Refining an Antibody Fv against a Paenibacillus Acyltransferase

The target is the L-amino acid N-acyltransferase YncA from Paenibacillus; the stretch used here may be one domain of the protein. Enzymes of this kind transfer an acyl group onto the amino group of an amino acid. The chain is:

Target: MIRRAEATDAEAIAQVHVASWQSTYRGIVPDIYLDNMSVERRVEYWGSILSKPLYEHELIVLEQQGQVVGFANGGPNRERKYRYDAEIYALYLLQRVQGQGYGKAMVHQLIESFSREGYRSMLVWALKDNPAVQFYERLGAKPIEQKEIMIGGIALMECALGWGDLTAAL

The binder is an antibody Fv, a heavy-chain variable domain paired with a light-chain variable domain. Residues are numbered sequentially along each chain as shown, so the numbers differ from standard antibody schemes.

Starting design: VH: QVQLQESGPGLVKPSQTLSLTCTVSGYSSTNIYFDNWIRQHPGKGLEWIGYINSDGSTFYNPSLKSRVTISRDTSKNQFSLKLSSVTAADTAVYYCARIEGESWYWGQGTLVTVSS VL: DVVMTQSPLSLPVTLGQPASISCRSSQSLQKRFTNNYLEWFQQRPGQSPRLLIYGASDRASGVPDRFSGSGSGTDFTLKISRVEAEDVGVYYCYQYSRFPDTFGQGTKLEIK

In silico complex, binder last:
């Protein structure tokens, strides 16, 4: 079941966030960075996000049998120099629920939310070597930009992928 | 820097199709851009016609959408406007403009007069 | 469509004096997820438009600091702290928070 996140979900979202990074980015991001990720810092972060008015972002969770197993976060494009209207800030699923269509369902729900607010387009940033790049491409996103970022003391390439027309993305 | 130049006929007869081309030259620092057509009626303000973005998606002003086509020819670094069934009300200076990040790059504008 | 209404439409100003241009939208430009996507353009006589302000308040590259923008929701203002001769032209507000994109009708700034 996909639903809006509630303030009480902060710990569960933080656990999914850390676990998903550790499972997804092994071999891409340095092991010491992944192994030192703090669930407690992520609880603080997501707790802060959930305390803010909902007009600033969208945050949804995937729940199975009373357990949060995935989440997606999005809102206005934070880099004002791009005219893509919306942005996926995060999309993570626990490894055991991947490959079952849930990621697609959460992206579609973000697109529907943004379309109701009159947004025309959306982008997402993903590490170039992240399998999610192919996932977004299968959903109709196109590569549009690359930049270098520093994670764990190394330089990695990040790709922007975009949907230029949200009505066509479904 | 990106530079834009409009080209096309300056005179179009009523009921015909207005056709303009914008040639884009220079170096772009990004693959994220929006190629717009904007017009300015004589002695009046600016009107947004529509754009084609870098992935080919188009958005048109609803007041014109049944008459407007914006398209791109990537092999020539060009994008084009077609406005069908023109009347004297379509007489205007037509600008092409590219948005890259926080920057707008405008063509010089070209006057298109609709007159018999 | 969102109607952008500028005031005044004609603005004669003495050199060195401040100028203020108002832009009002028929609907709030702030949406659930969006901060005011409003821009100000300057069009000098015989020239193409030039971006002055984006995001309601941020100066575009190369724009002198005598230009400032403010406002949110439905009410936006462009201010010139000290008008110079080169500031003659027509000023437009432009919004892209709500489809379709729309311009104000323009404010012609002239030196008295």
């Amino acid at each position: 079941m996909i639903r809006r996140a509630e303030a009480t979900d902060a710990e569960a979202i933080a656990q999914v966030h850390v676990a998903s990074w550790q499972s997804t980015y092994r071999g891409i991001v340095p092991d010491i960075y992944l192994d030192n990720m703090s669930v407690e810092r992520r609880v603080e972060y997501w707790g802060s996000i959930l305390s803010k008015p909902l007009y600033e972002h969208e945050l949804i969770v995937l729940e199975q049998q009373g357990q949060v197993v995935g989440f997606a976060n999005g809102g206005p494009n934070r880099e004002r120099k791009y005219r893509y209207d919306a942005e996926i800030y995060a999309l993570y699923l626990l490894q055991r629920v991947q490959g079952q269509g849930y990621g697609k369902a959460m992206v579609h729900q973000l697109i529907e939310s943004f379309s109701r607010e009159g947004y025309r387009s959306m982008l997402v940033w993903a590490l170039k070597d992240n399998p999610a790049v192919q996932f977004y491409e299968r959903l109709g996103a196109k590569p549009i930009e690359q930049k270098e970022i520093m994670i764990g003391g190394i330089a990695l390439m990040e790709c922007a992928l975009g949907w230029g027309d949200l009505t066509a993305a479904l | 820097q990106v530079q834009l130049q409009e080209s096309g006929p300056g005179l179009v007869k009523p009921s015909q199709t207005l056709s303009l081309t914008c040639t884009v030259s220079g170096y772009s620092s990004t693959n994220i851009y929006f190629d717009n057509w904007i017009r300015q009626h004589p002695g009046k303000g600016l009107e947004w016609i529509g754009y084609i973005n870098s992935d080919g998606s188009t958005f048109y002003n609803p007041s014109l959408k049944s008459r407007v086509t914006i398209s791109r020819d990537t092999s020539k670094n060009q994008f084009s406007l077609k406005l069908s069934s023109v009347t004297a009300a379509d007489t205007a200076v037509y600008y092409c403009a590219r948005i890259e990040g926080e920057s707008w790059y405008w063509g010089q504008g070209t006057l298109v007069t609709v007159s018999s | 469509d969102v109607v952008m209404t500028q005031s005044p439409l004609s603005l004669p100003v003495t050199l060195g004096q401040p100028a203020s241009i108002s832009c009002r939208s028929s609907q709030s430009l702030q949406k659930r997820f969006t901060n005011n996507y409003l821009e100000w353009f300057q069009q000098r006589p015989g020239q193409s438009p030039r971006l002055l302000i984006y995001g309601a308040s941020d100066r575009a590259s190369g724009v002198p600091d005598r230009f400032s923008g403010s406002g949110s929701g439905t009410d936006f203002t462009l201010k010139i702290s000290r008008v110079e001769a080169e500031d003659v032209g027509v000023y437009y507000c432009y919004q892209y928070s709500r489809f379709p994109d729309t311009f104000g009708q323009g404010t012609k700034l002239e030196i008295k």

The surface facing the antibody is assembled from several parts of the target. Helices supply L54, Y55, E56, S113, F114 and E117; the loop from R80 to D85 lies nearby, as do R120 and the strand residues K142, I144 and E145. G162 to D165 complete the patch. It is a mixed surface, with basic residues such as R83 and R120, acidic ones such as E58 and E117, and some greasy and aromatic side chains between them. Nothing here has been tested at the bench: the structures and the effects on binding are all computed. Each candidate below is built on the current lead, which at first is the starting design.

The first candidate carries the light-chain replacement F99L, in CDR-L3. In the starting design, F99 lies against target R120. The candidate ranks higher and becomes the current lead. L99 makes only slight contact with R120, while light-chain K31 gains a salt bridge with target D85 and light-chain F33 loses a backbone hydrogen bond with target Y55. The smaller side chain may let the loops resettle, but the contacts don't clearly account for the gain.

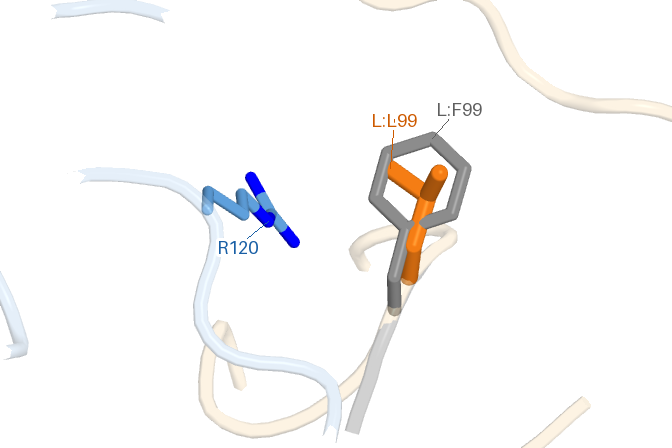
Light-chain F99L beside target R120, with the old side chain in gray, the new one in orange and the target in blue. Here and below, any dashes link polar atoms that lie close in one sampled model; some don't hold up in repeat predictions, and the text doesn't count them.

Next comes heavy-chain D55N, in CDR-H2. D55 lies against target K142, and its side chain hydrogen-bonds to the backbone of G164. This candidate ranks far lower, and the current lead stays. The model no longer finds a dependable placement for N55 on the target. The exchange removes a negative charge but hardly alters size, and the lead's contacts alone don't explain so large a drop.

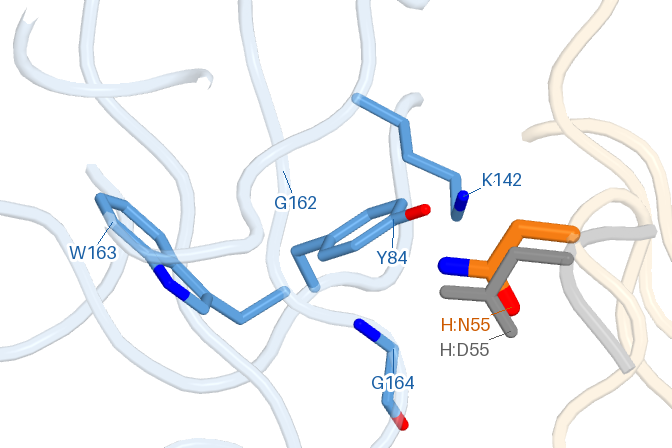
Heavy-chain D55N, with target Y84, K142, G162, W163 and G164.

Heavy-chain F59E also falls in CDR-H2. F59 rests its ring against target R120 and D165. The replacement is predicted to destabilize the complex severely, so the lead is unchanged. No reliable contacts can be read for E59. A likely reason is that a charged, polar side chain poorly replaces a purely greasy ring at this spot.

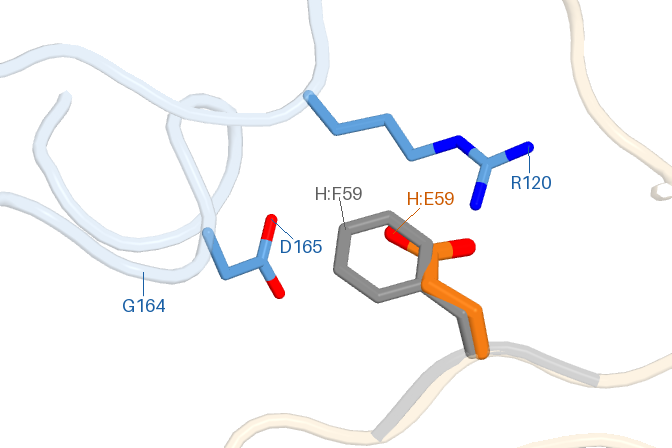
Heavy-chain F59E laid onto the earlier design's pose, with target R120, G164 and D165.

Light-chain Y96I brings the focus to CDR-L3, where Y96 packs against target R83. The candidate scores far below the current lead and is not carried forward. I96 has no trustworthy position against the target in the model. Isoleucine is greasy but lacks an aromatic ring, and the loss of that flat face beside an arginine is a plausible cause.

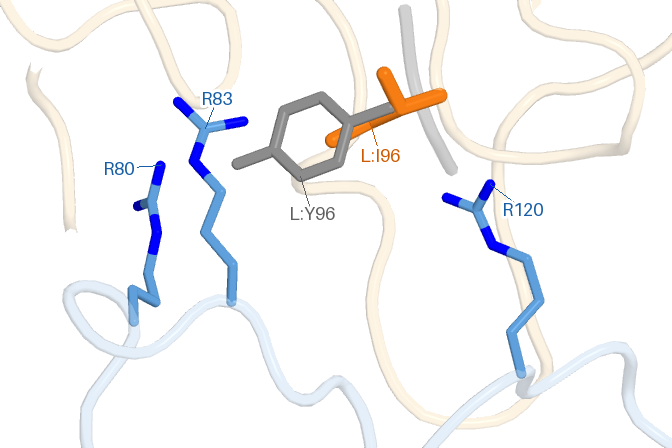
Light-chain Y96I, with target R80, R83 and R120.

Heavy-chain F59S returns to the residue that touches R120 and D165, this time with a very small side chain. It, too, ranks far lower, and the lead stands. The predicted complex gives no firm position for S59. Serine is both smaller and more polar than phenylalanine, so it probably cannot supply the greasy surface that the ring offers.

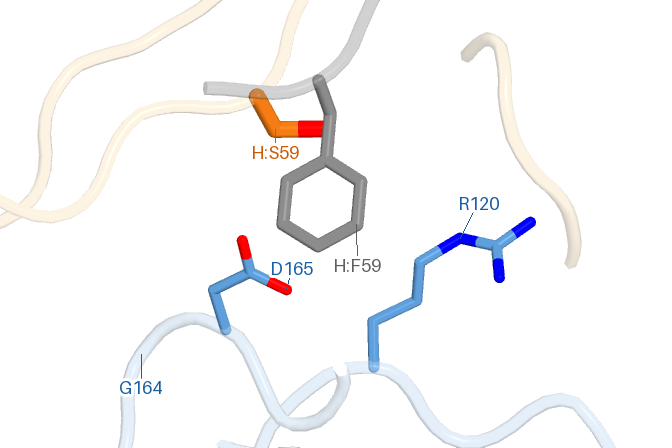
Heavy-chain F59S, with target R120, G164 and D165.

Another candidate makes two replacements in CDR-L1, light-chain K31Y and R32Q. In the current lead, K31 forms a salt bridge with target D85, its side chain hydrogen-bonds to the backbone of G118, its own backbone bonds to Y119, and it packs on both G118 and Y119. R32 forms salt bridges with E58 and E117, hydrogen-bonds through its side chain to the backbone of H57, and packs on Y55 and E117. The pair is predicted to destabilize the complex by a wide margin, and the lead is kept. Neither new residue is placed with confidence. Two positive charges facing acidic target residues are gone, which probably matters, but the pair cannot show which loss weighs more.

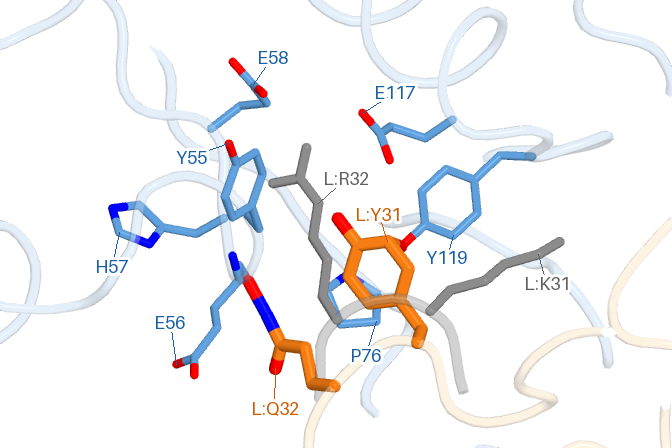
Light-chain K31Y and R32Q, with target Y55, E56, H57, E58, P76, E117 and Y119.

Light-chain Y96T puts a small polar residue where Y96 packs on target R83. The candidate ranks far lower than the lead, which remains in place. T96 shows no dependable contact. Like isoleucine, threonine has no aromatic ring to lay against the arginine, and that shared lack is the simplest inference.

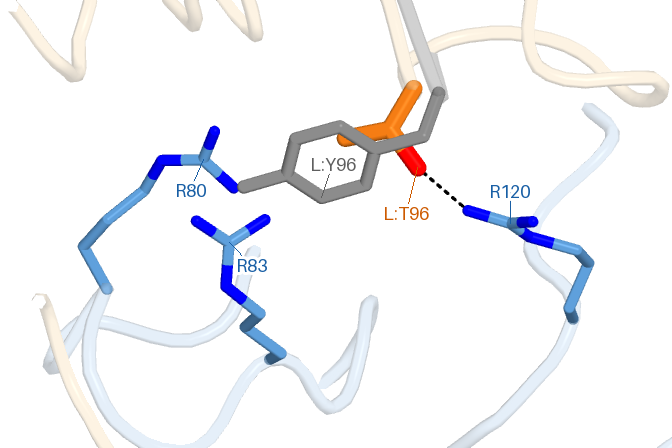
Light-chain Y96T, with target R80, R83 and R120.

A further candidate pairs heavy-chain F59Y with light-chain Y96R. F59 touches target R120 and D165, and Y96 touches R83. Together they score far below the current lead, and neither is kept. Both new side chains lack a reliable placement. An arginine at 96 would bring a positive charge close to the positively charged R83, a likely source of repulsion, but the pair alone cannot assign the blame.

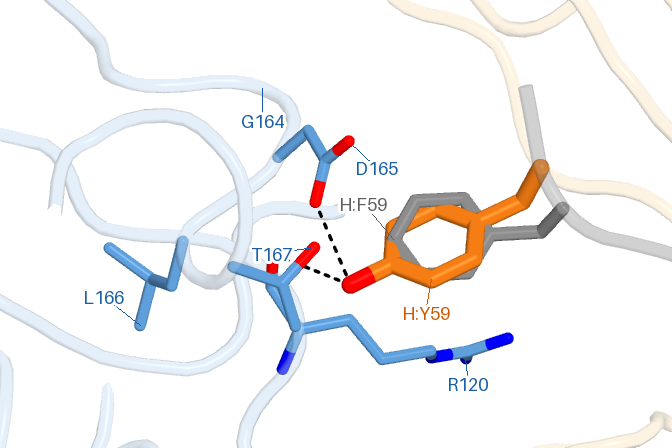
Heavy-chain F59Y from the paired candidate, with target R120, G164, D165, L166 and T167.

Light-chain Y94F, also in CDR-L3, removes a single hydroxyl group. Y94 makes only marginal contact with target R83. The candidate ranks level with the current lead and does not replace it. F94 has no lasting contact with the target, though heavy-chain Y51 picks up a hydrogen bond to R120. With so little contact at 94 to begin with, a near-neutral result is unsurprising.

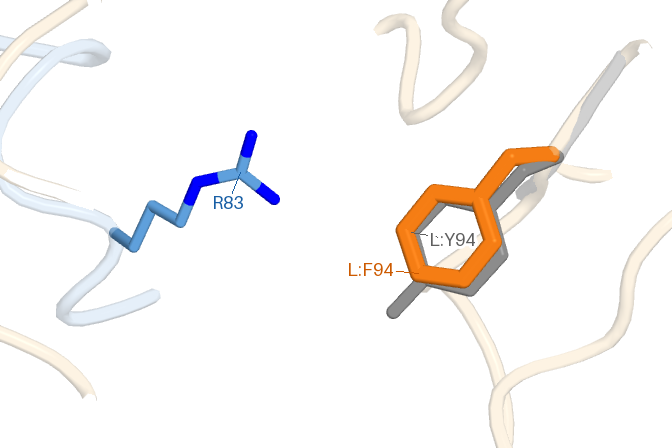
Light-chain Y94F, with target R83.

Heavy-chain F59Y now appears by itself, with F59 again the residue resting on target R120 and D165. Alone, it still ranks far lower, and the lead holds. Y59 is not confidently placed. The replacement is therefore damaging without any help from Y96R, whose own effect stays unknown. Tyrosine keeps the ring and adds a hydroxyl, so this site may not tolerate even that much added polarity or bulk.

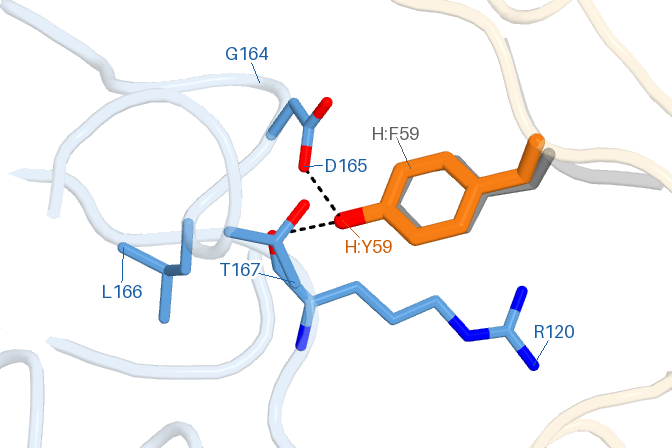
Heavy-chain F59Y as a single replacement, with target R120, G164, D165, L166 and T167.

Light-chain D101P changes a CDR-L3 residue that forms a salt bridge with target R120. The model predicts a heavily destabilized complex, and the current lead continues. P101 has no well-defined contact. Proline carries no charge, so it cannot pair with the arginine, and its rigid ring may also disturb the loop.

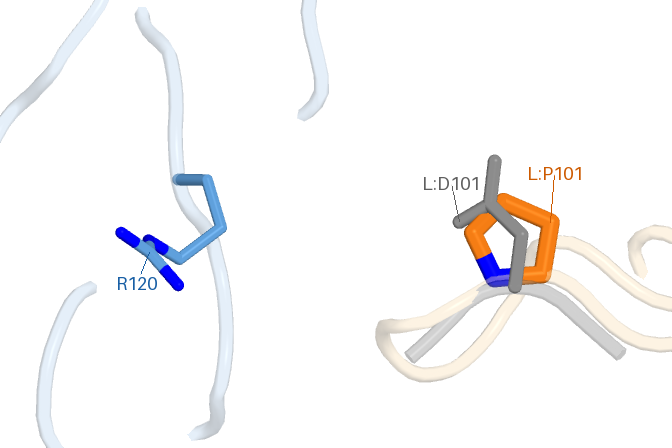
Light-chain D101P, with target R120.

Light-chain D101Q acts on the same salt bridge to R120 but leaves a flexible polar side chain. It scores far below the lead and is set aside. Q101 cannot be placed with any certainty. Glutamine can hydrogen-bond yet has no negative charge, which suggests that the charge itself is what R120 needs here.

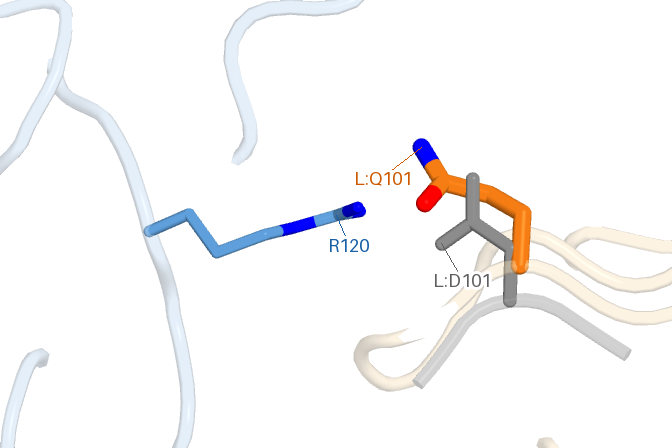
Light-chain D101Q, with target R120.

Light-chain E39S lies in CDR-L1, where E39 forms a salt bridge with target R83. This candidate ranks far lower, leaving the lead as it was. S39 makes no contact the model can vouch for. Serine is short and neutral, so the charge pairing with R83 is probably what is missed.

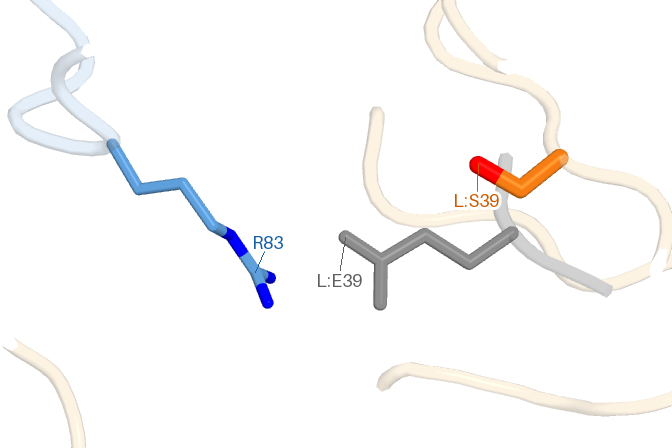
Light-chain E39S, with target R83.

Light-chain E39Y replaces the same salt-bridging glutamate with a large aromatic residue. Once more the complex is predicted to be strongly destabilized, and the lead is retained. Y39 has no settled position. An aromatic ring can lie against an arginine, but it brings no negative charge, and here it does not appear to make up for the loss.

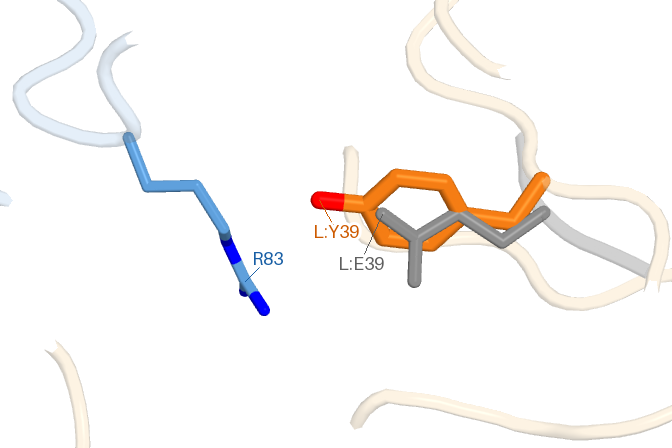
Light-chain E39Y, with target R83.

The next candidate combines heavy-chain Y33V, in CDR-H1, with light-chain Y96W. Y33 has no lasting contact with the target, while Y96 packs on R83. The pair ranks higher and becomes the current lead. V33 still does not touch the target; W96 keeps its packing on R83 and adds a backbone hydrogen bond to R120. Elsewhere, heavy-chain Y51 gains a hydrogen bond to R120, and the side chain of heavy-chain N53 gains one to the backbone of G164. The larger aromatic surface of tryptophan is a reasonable explanation, but Y33V is not tested alone, so the credit stays shared.

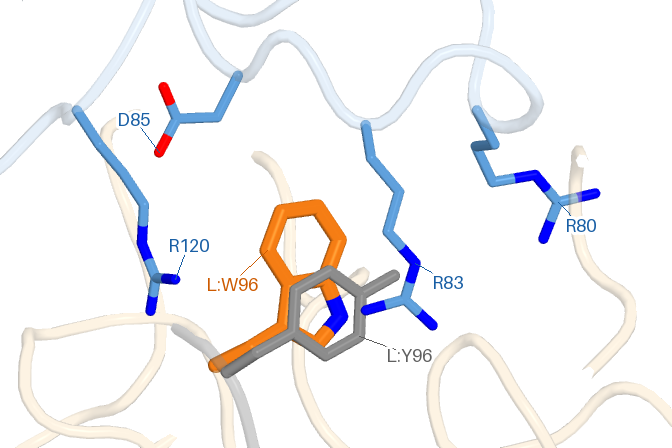
Light-chain Y96W, with target R80, R83, D85 and R120.

Heavy-chain D55N is then made on this new lead. As before, D55 packs on target K142 and its side chain hydrogen-bonds to the backbone of G164. This time the candidate ranks far higher and becomes the current lead. N55 packs on Y84, G162 and G164; its side chain hydrogen-bonds to Y84 and to the backbone of G162, and its own backbone also bonds to Y84. The neutral amide seems well suited to this polar pocket. Why the same replacement fails on the earlier lead is not clear from the contacts, but its effect evidently depends on the surrounding sequence.

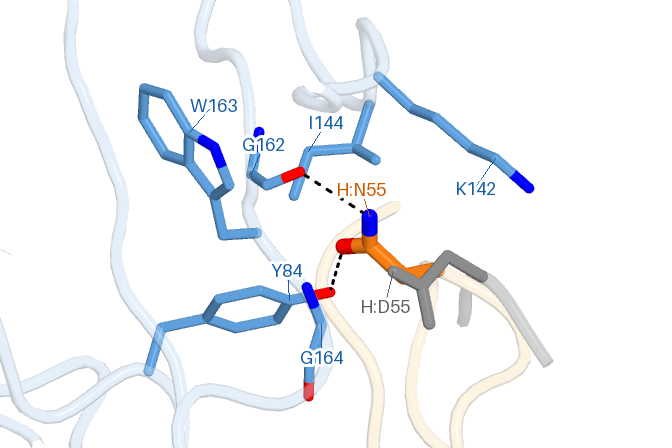
Heavy-chain D55N on the later lead, with target Y84, K142, I144, G162, W163 and G164.

Heavy-chain T30I concerns CDR-H1, where the side chain of T30 hydrogen-bonds to target E145. The candidate ranks lower, and the lead stays. I30 only grazes K81 and E145. Heavy-chain N31 takes up a hydrogen bond to E145, but light-chain R32 loses one to S113. Isoleucine's side chain cannot hydrogen-bond, which makes it a poor partner for a charged glutamate.

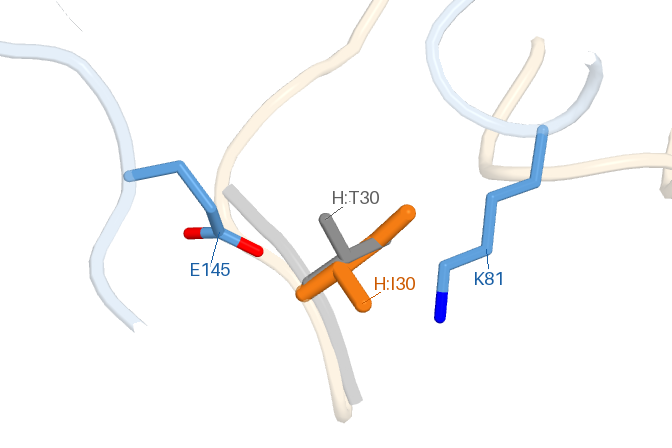
Heavy-chain T30I, with target K81 and E145.

The best design overall is therefore the lead that carries heavy-chain Y33V and D55N with light-chain Y96W and F99L. It ranks far above the starting design, and its modelled interface is confident.

Final design: VH: QVQLQESGPGLVKPSQTLSLTCTVSGYSSTNIVFDNWIRQHPGKGLEWIGYINSNGSTFYNPSLKSRVTISRDTSKNQFSLKLSSVTAADTAVYYCARIEGESWYWGQGTLVTVSS VL: DVVMTQSPLSLPVTLGQPASISCRSSQSLQKRFTNNYLEWFQQRPGQSPRLLIYGASDRASGVPDRFSGSGSGTDFTLKISRVEAEDVGVYYCYQWSRLPDTFGQGTKLEIK

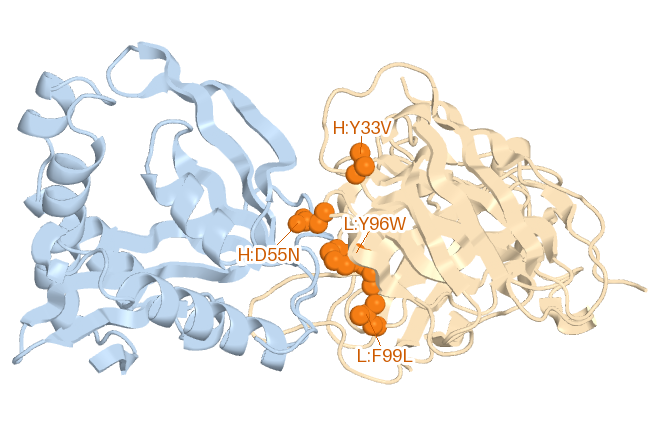
The whole final complex, with the target in pale blue, the binder in pale orange and the side chains that differ from the start as orange spheres.

Taken together, the predictions favor a binder that answers this target's charges and keeps its greasy contacts greasy. Light-chain positions 39 and 101 need acids, glutamate facing R83 and aspartate facing R120; every neutral replacement tried there fares far worse. Light-chain 31 and 32 appear to need their basic residues near D85, E58 and E117, though they are only changed together. Heavy-chain 59 calls for phenylalanine against R120 and D165: glutamate, serine and even tyrosine are all predicted to be harmful. Light-chain 96 favors an aromatic residue beside R83, with tryptophan promising but tested only alongside Y33V, and isoleucine and threonine best avoided. Heavy-chain 55 favors asparagine in the final setting, not in the earlier one, so a rejected replacement can merit another look once its surroundings change. Heavy-chain 30 is better polar than greasy near E145. Light-chain 99 prefers leucine to phenylalanine, for reasons the contacts leave open, and light-chain 94 matters little.